# Reading a nanobody interface on YgaV, edit by edit

The nanobody covers a surface made of two helical patches and a strand on YgaV, a putative HTH-type transcriptional regulator from Pseudomonadota. All structures and outcomes here are predictions, and none has been checked by experiment.

Target sequence: MTPEDQDELDVRIASMAKALGHPARLKILRLLARTPGCIGGDIVEAVGLAQSTVSEHLRILKAAGVIEGQIVPPRVCYSLAAGALTPLAVLTRDLEIAGRESGGCVTPISDQG

Starting nanobody: EVQLVESGGGLVQPGGSLRLSCAASGRIVSIDTMAWYRQAPGKGRELVAGIVRSGSANYADSVKGRFTISRDNAKNTLYLQMNSLRPEDTAVYYCAAEVVVIGDDDLYYLDDEFYWGQGTLVTVSS

Predicted structure:
């Protein structure tokens, strides 16, 4: 992986993290995760927010690639995008492992004087 | 700016085939959902087929089994293979797409509106 590829990956990961960074969007994602198939227009009722607000949240999730919106007239049908969150999951797991493995500043075994 | 350009339309006899293409150009990170719509004279615009980034596709009942939508994400290009064409398929065919752009903060945003091409005419006639 080149430095340019890593920079592009980091932008993608940052966009995912931003997309997850709102309680309402997490509520939408949990709804999608527990619902088999594709959800039509009932998301507004399920989250208890104004339609324009839900639409804005869905746009943020779509831009990050976290959800997909299939056009099934007269509605759009939403589902999680399979595998989309893997880069973020790998990063967070790697950071969690690194945090457990660093043991802090270690003092060398002292010379016996 | 983002532009969608359709090609591949023309005159064809009933039972014939055509392949439409739609190329997206401009400052694009990626394209989310893409679709083909059509509008026959004196009628409203109707969905022909849609396809999401993962490749999952859906079709209007009138074209199922005859038309195949596909996309090449690396080239930002959408295709419609139209087989067994009928006179009622005569219409202007439009490409539509939701486009992801990069903002001033180096994050991804979905543009506010569906982008539309100018259309390509398909005529099915003897």
């Amino acid at each position: 992986m080149t430095p340019e590829d890593q920079d592009e990956l980091d932008v993608r990961i940052a966009s995912m993290a931003k997309a997850l960074g709102h309680p309402a969007r997490l509520k939408i994602l949990r709804l999608l995760a527990r619902t088999p198939g594709c959800i039509g227009g009932d998301i507004v009722e399920a989250v208890g927010l104004a339609q324009s607000t839900v639409s804005e949240h869905l746009r943020i999730l779509k831009a990050a690639g976290v959800i997909e919106g299939q056009i099934v007239p007269p509605r759009v049908c939403y589902s999680l995008a399979a595998g989309a969150l893997t880069p973020l999951a790998v990063l967070t797991r790697d950071l969690e492992i690194a945090g457990r493995e660093s043991g802090g500043c270690v003092t060398p075994i002292s010379d016996q004087g | 700016e983002v532009q969608l350009v359709e090609s591949g339309g023309g005159l064809v006899q009933p039972g014939g085939s055509l392949r439409l293409s739609c190329a997206a150009s401009g400052r694009i990170v990626s394209i989310d959902t893409m679709a083909w719509y059509r509008q026959a004279p004196g009628k409203g615009r109707e969905l022909v087929a849609g396809i999401v980034r993962s490749g999952s596709a859906n079709y209007a009942d009138s074209v199922k089994g005859r038309f195949t939508i596909s996309r090449d994400n690396a080239k930002n290009t959408l295709y419609l293979q139209m087989n067994s064409l009928r006179p009622e398929d005569t219409a202007v065919y439009y490409c539509a797409a939701e486009v992801v752009v990069i903002g001033d903060d180096d994050l991804y945003y979905l543009d506010d509106e569906f982008y539309w091409g100018q259309g390509t005419l398909v005529t099915v006639s003897s």

Numbering runs sequentially along each chain, without an antibody scheme. The binder's CDR3 lies across the target's helical patches, one around V11, S15 and K18, the other around R59, K62 and A63. CDR1, CDR2 and framework residue L47 meet the target strand from E68 to I71. Each candidate is made from, and compared with, the best design so far, called the baseline.

## CDR3 on the helices, CDR2 on the strand

Candidate 1 combines N58->L and L110->D, and the modelled interface deteriorates sharply. In the baseline, binder N58 hydrogen-bonds to the backbone of target I71, while binder L110 rests against target R59, K62 and A63. The variant has no reliable placement. Leucine cannot supply the side-chain hydrogen bond, and aspartate is costly to bury even near basic residues, so either edit could be responsible.

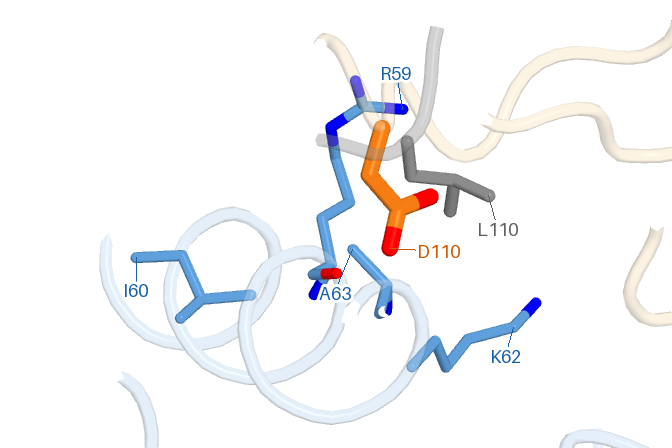
L110->D is laid onto the baseline pose beside target R59, K62 and A63, with the old side chain gray, the new one orange and target residues blue. Throughout, dashed lines are the polar contacts of just the one model drawn; the text follows the consensus of the predictions, so the two can differ.

Candidate 2 makes Y108->D and D112->S, with a strongly negative predicted effect. Binder Y108 normally covers target V11, R12 and S15, and binder D112 forms a salt bridge with target R59. No convincing complex emerges, plausibly because a broad aromatic surface and a charge pair disappear together.

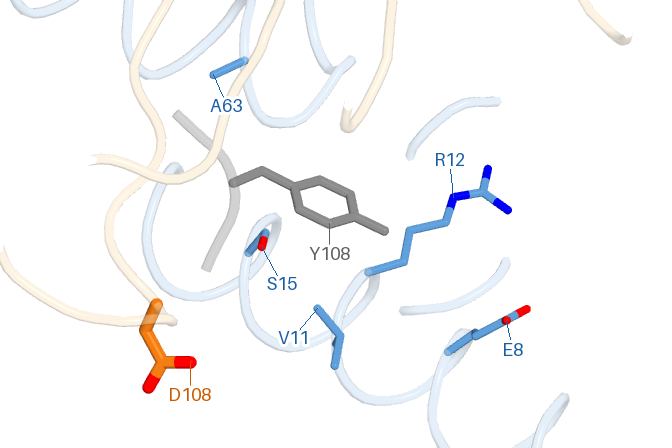
Y108->D is overlaid on the baseline pose near target V11, R12 and S15.

With R53->Y and Y108->D in candidate 3, the modelled interface deteriorates severely. Binder R53 only grazes target G65 and E68 in the baseline, yet the variant cannot be placed with confidence. Suspicion falls on the edit shared with candidate 2, which puts a small acid where the ring lay against the helix, although it is never tested alone.

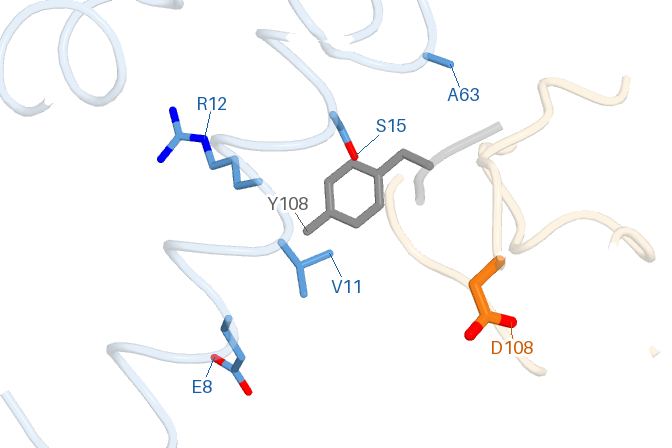
Y108->D is shown on the baseline pose among target E8, V11, R12, S15 and A63.

Candidate 4 carries S54->K and Y109->W, and its predicted effect is strongly negative. Binder S54 had hydrogen-bonded to target E68 through backbone and side chain, and binder Y109 to target K18. The new binding mode is uncertain. Lysine complements the glutamate's charge but may be too long for the serine's niche, while tryptophan adds bulk and lacks the tyrosine hydroxyl.

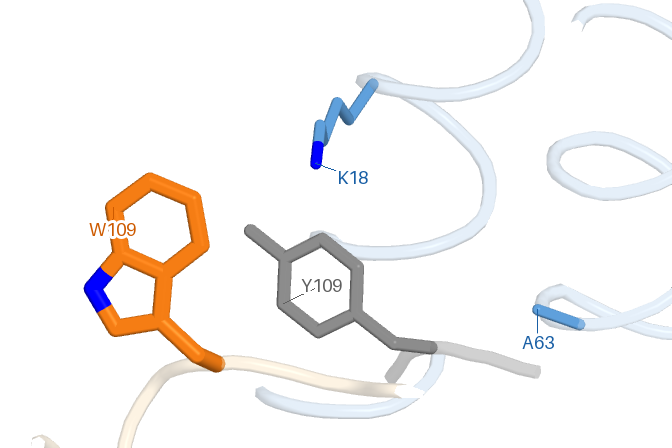
Y109->W is superimposed on the baseline pose next to target K18 and A63.

For candidate 5, A57->T with N58->S, the modelled interface deteriorates. Binder position 57 goes from brushing target Q70 to making a backbone hydrogen bond with it, and binder S58 retains the bond to the backbone of target I71. These contacts do not explain the decline. The starting design remains the baseline.

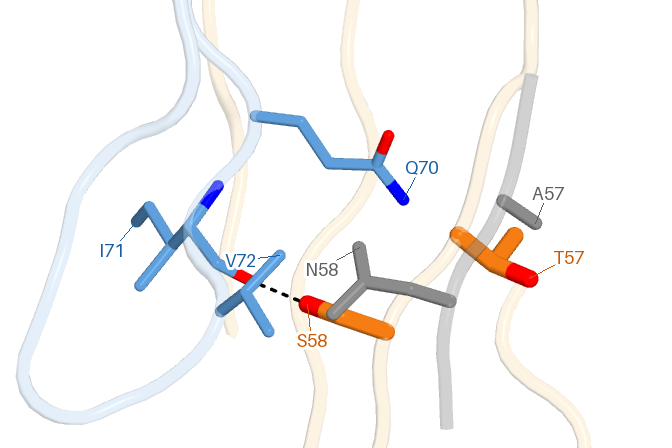
A57->T and N58->S appear alongside target Q70, I71 and V72.

Candidate 6 introduces S56->R and L107->I, and the modelled interface improves. Where serine hardly reached target Q70, binder R56 forms a salt bridge with target E68 and a hydrogen bond with target S79. Binder I107 keeps the packing against target A14 and K18 and adds S15. Either arginine's reach or isoleucine's different branching could help, and both edits enter the baseline.

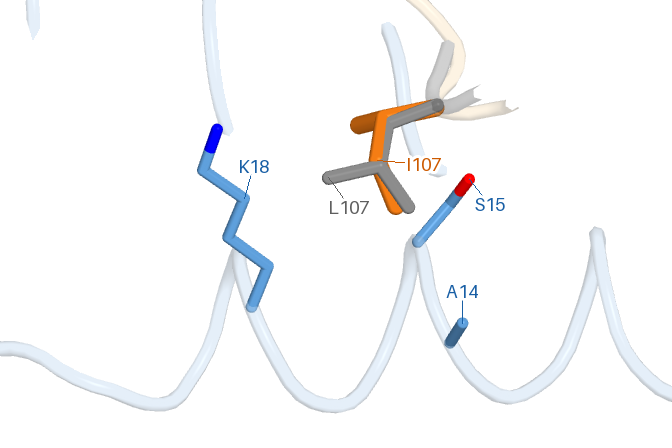
L107->I is shown against target A14, S15 and K18.

In candidate 7, R53->L and Y108->W have a strongly negative predicted effect. Binder R53 was marginal, just skimming target E68, whereas binder Y108 lay over target V11, R12 and S15 with a backbone hydrogen bond to S15. No dependable pose results. The larger indole may not fit the tyrosine's site, though the loss of arginine could also contribute.

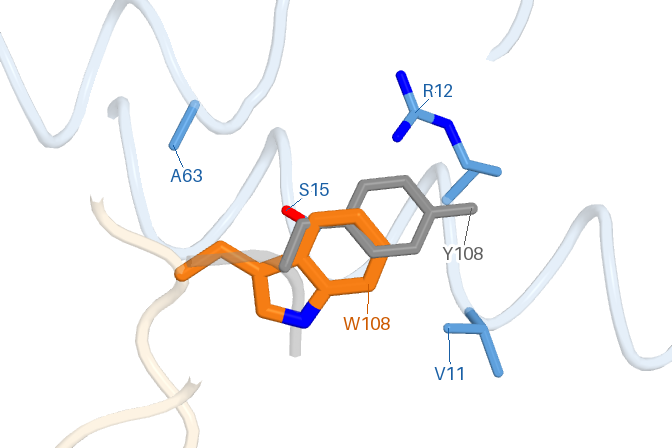
Y108->W is drawn with target V11, R12, S15 and A63.

## CDR1 and the aspartates of CDR3

Candidate 8 pairs D105->W with D106->F, and the modelled interface deteriorates greatly. In this baseline, binder D105 makes a salt bridge with target K18, while binder D106 sits at the fringe of target V11 and S15. The variant finds no clear docking position. The large rings remove a charge pair and may also disturb the loop's shape.

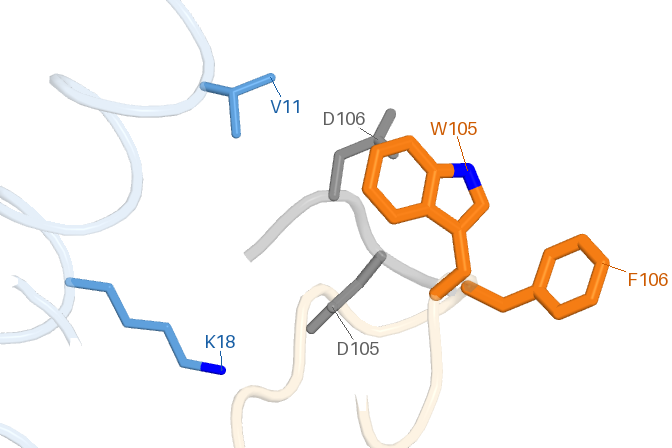
D105->W and D106->F are laid onto the baseline pose near target V11 and K18.

Candidate 9 pairs D32->N with D106->G, and the predicted effect is positive. Binder position 32 trades a salt bridge with target K62 for a hydrogen bond to that residue's backbone. Binder G106 stays peripheral, near target V11. Nearby, binder Y108 gains packing against target A63 and binder I107 loses it against target A14. Glycine may let the loop settle differently, but its share cannot be separated from the asparagine's. Both edits are carried forward.

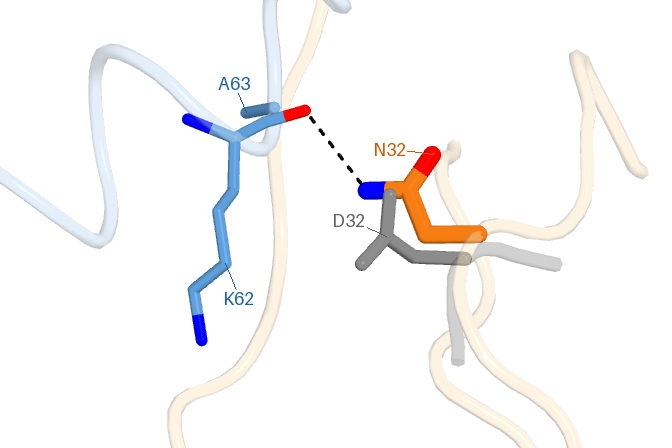
D32->N is shown beside target K62 and A63.

With T33->N and D111->Y in candidate 10, the modelled interface deteriorates sharply. Binder N33 preserves the hydrogen bond to the backbone of target G69 but loses threonine's packing against target I71. Binder L47 also loses its I71 contact, and binder S54 loses a hydrogen bond to target E68, although binder V100 gains contact with target A63. Position 111 only skims target R59 either way, so a looser fit along the strand is the likelier explanation.

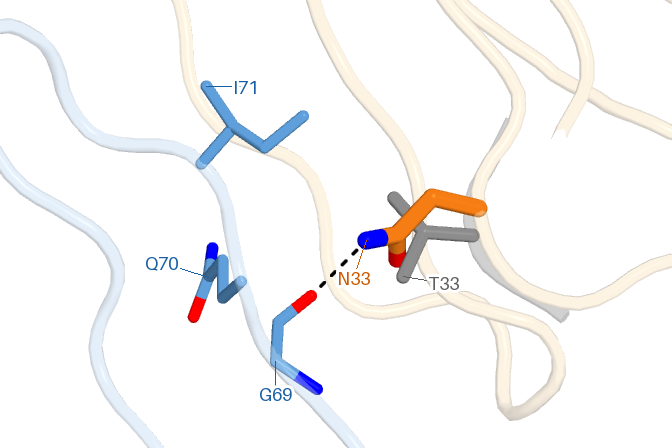
T33->N appears next to target G69, Q70 and I71.

## Around target E68 and A63

Candidate 11 makes V52->S and I107->L, and the modelled interface improves. Binder V52 lay against target E68 and Q70; serine keeps the E68 contact and adds a hydrogen bond, as suits a hydroxyl beside a carboxylate. The restored binder L107 contacts target A14 and K18 instead of S15 and K18, and binder V100 settles against target A63. Together these gains apparently outweigh losing binder R56's salt bridge to target E68 and binder F114's packing against target I71. This becomes the baseline.

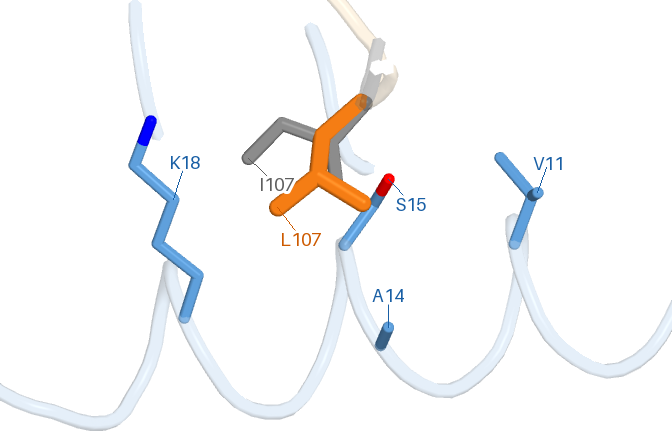
I107->L is drawn with target V11, A14, S15 and K18.

Candidate 12, R56->S plus D112->S, leaves the modelled interface essentially unchanged. By now binder R56 and D112 simply lean on target Q70 and R59, respectively, without salt bridges. The serines scarcely reach those partners, which suggests that this packing contributes little. The baseline is kept.

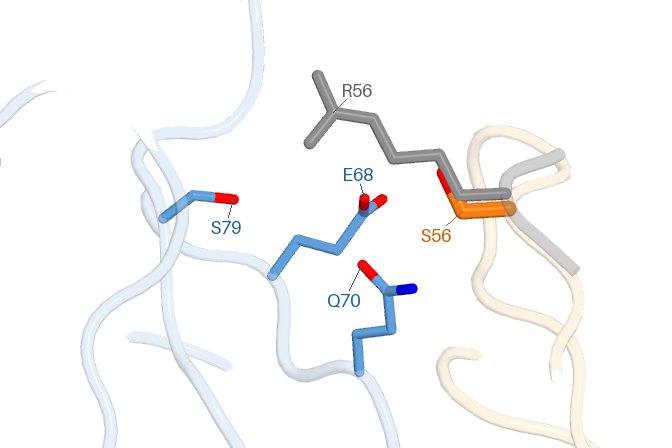
R56->S is shown near target E68, Q70 and S79.

For candidate 13, S52->D and V100->L, the predicted effect is strongly negative. The baseline has binder S52 bonded to target E68 and binder V100 against target A63; the variant has no trustworthy pose. Aspartate would put a negative charge beside the glutamate, and leucine might crowd the alanine.

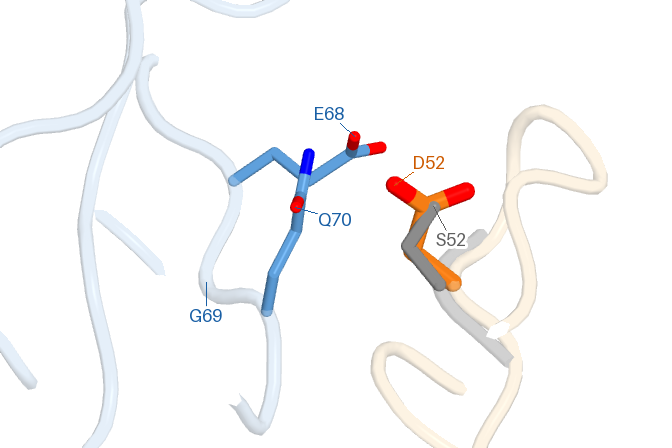
S52->D is overlaid on the baseline pose beside target E68, G69 and Q70.

Candidate 14 brings V100->T and D105->L, and the modelled interface deteriorates severely. Threonine keeps valine's shape but adds polarity at the contact with target A63, while leucine cannot replace the salt bridge to target K18. The complex is too uncertain to read. As in candidate 8, losing binder D105 is a plausible cause, but it is not isolated.

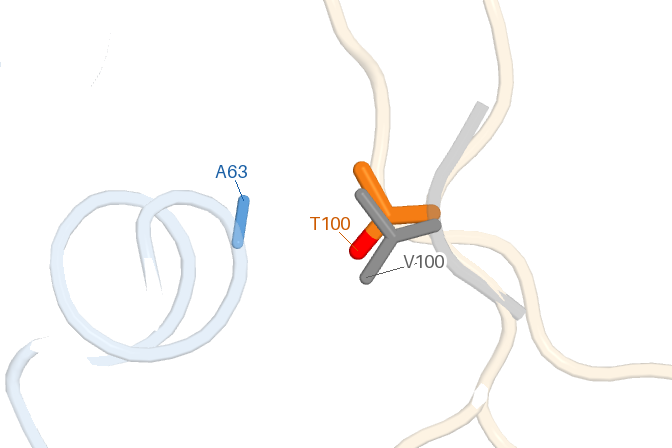
V100->T is placed on the baseline pose next to target A63.

In candidate 15, S54->I and L110->I have a large negative predicted effect. Binder I54 touches target E68 without serine's hydrogen bonds, and binder S52 loses its hold on E68 too. Binder I110 still lies against target R59, K62 and A63 but lacks the backbone hydrogen bond to R59. New packing of binder E98 against target K62, and of binder F114 against target I71, seems a poor exchange for those polar contacts.

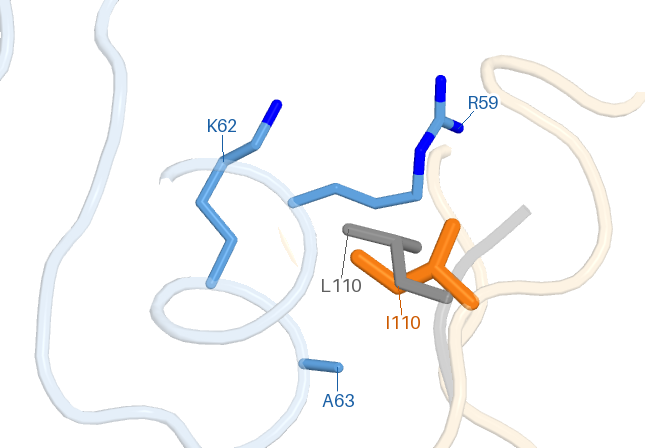
L110->I is shown against target R59, K62 and A63.

Candidate 16 combines R56->S with L107->Y, and the modelled interface deteriorates. Binder S56 largely withdraws from target Q70, while binder Y107 contacts target A14 and K18 just as leucine did. Because R56->S was tolerated in candidate 12, tyrosine is the likelier cause. Its rigid ring may fit the helix less well, although the unchanged partners do not show why.

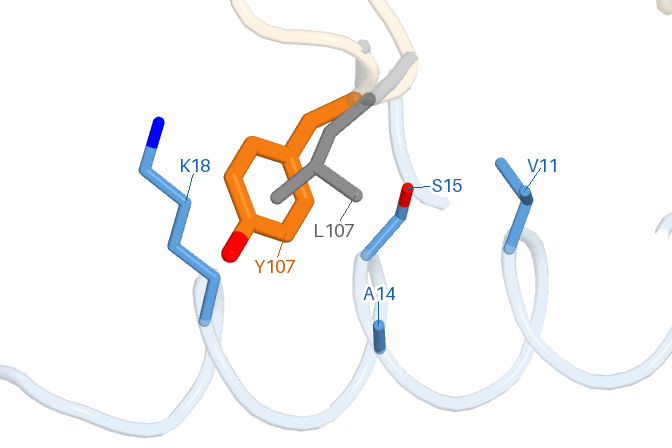
L107->Y appears with target V11, A14, S15 and K18.

With V100->I and Y109->N, candidate 17 has a strongly negative predicted effect. Binder V100 rested against target A63, which binder Y109 only brushed, and the variant yields no reliable arrangement. An extra carbon may crowd position 100, or the tyrosine may support CDR3's shape in a way its light target contact does not reveal.

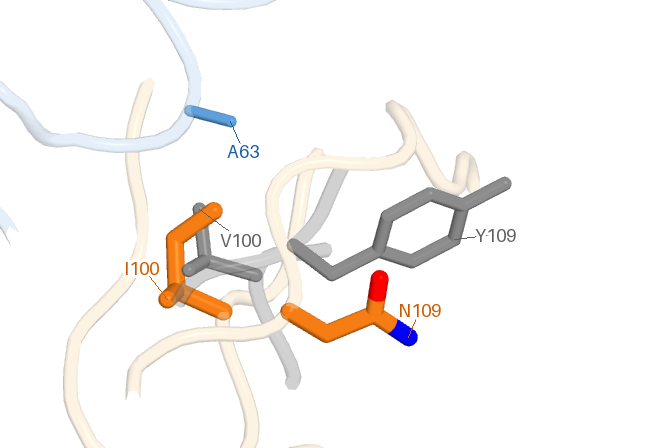
V100->I and Y109->N are drawn around target A63.

## Around target K62

Candidate 18 carries N32->W and Y109->L, and the modelled interface deteriorates greatly. Binder W32 keeps a hydrogen bond to the backbone of target K62 and adds packing against target K62 and G65. Binder E98 also gains packing against K62, while binder L109 stays at the margin of target R59 and A63. Meanwhile, binder S52 loses its contacts with target E68, and binder S54 loses its backbone bond there. The bulky ring may gain local contact at the cost of shifting CDR2, though the leucine cannot be cleared.

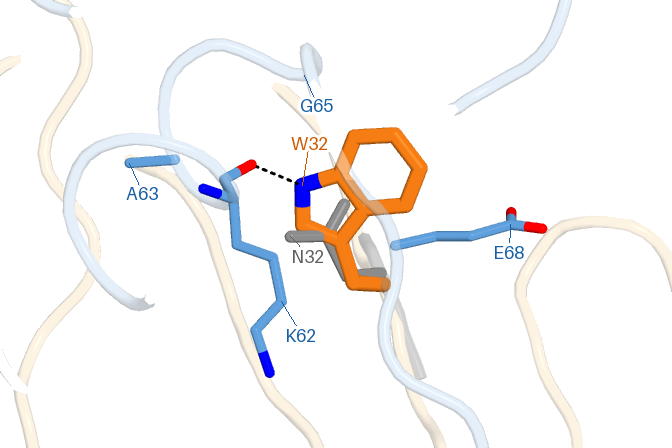
N32->W is shown among target K62, A63, G65 and E68.

Candidate 19 makes E98->D and D111->G, and the predicted effect is strongly negative. Binder E98 formed a salt bridge with target K62, whereas binder D111 hardly met target R59. No well-defined complex is predicted. Aspartate keeps the charge but may fall short of the lysine, and glycine may loosen this part of the loop.

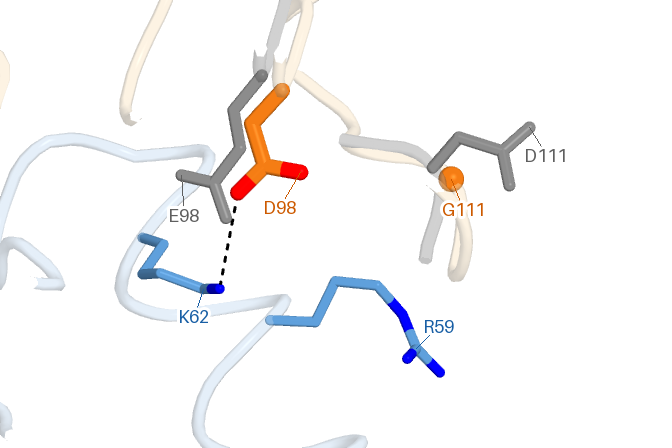
E98->D and D111->G appear beside target R59 and K62.

## The whole interface

The best design is candidate 11, whose predicted interface is confident and far better than the starting one. It differs from the start by D32->N, V52->S, S56->R and D106->G, with position 107 back at leucine.

Final nanobody: EVQLVESGGGLVQPGGSLRLSCAASGRIVSINTMAWYRQAPGKGRELVAGISRSGRANYADSVKGRFTISRDNAKNTLYLQMNSLRPEDTAVYYCAAEVVVIGDDGLYYLDDEFYWGQGTLVTVSS

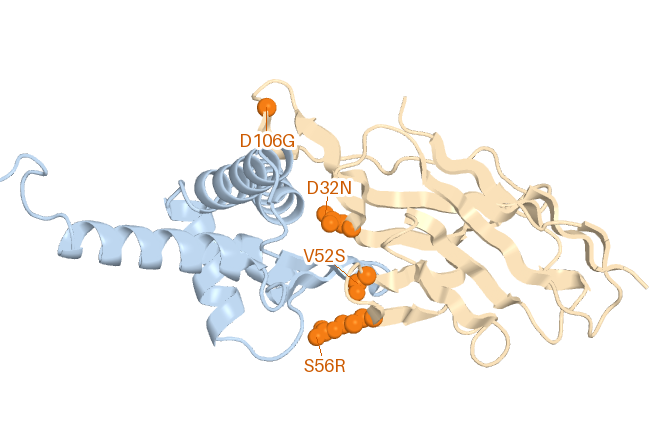
The final complex shows the target in pale blue and the binder in pale orange, with side chains that differ from the start as orange spheres.

Along the target strand, the predictions favor compact hydrogen-bonding residues: binder S52 and S54 at target E68, and binder T33 and N58 at the backbone of target G69 and I71. Binder T33 and L47 also provide nonpolar cover for target I71.

On the helices, they favor closely fitted packing: binder L107 against target A14 and K18, binder Y108 across target V11, R12, S15 and A63, and binder V100 and L110 around target A63. Polar contacts flank this patch, with binder E98 and N32 engaging target K62, and binder D105 pairing with target K18. Binder positions 56 and 112 look more forgiving in the final design, and glycine is accommodated at 106.

Because the edits come in pairs, preferences at single positions remain inferences. With that limit, the predictions argue against acids at binder positions 52, 108 and 110, larger residues at 54, removing or shortening the acids that meet the target lysines, and replacing Y109. Extra aromatic bulk accompanies a poorer modelled interface wherever it is tried, so they favor side chains sized to each site that leave the hydrogen bonds along the strand intact.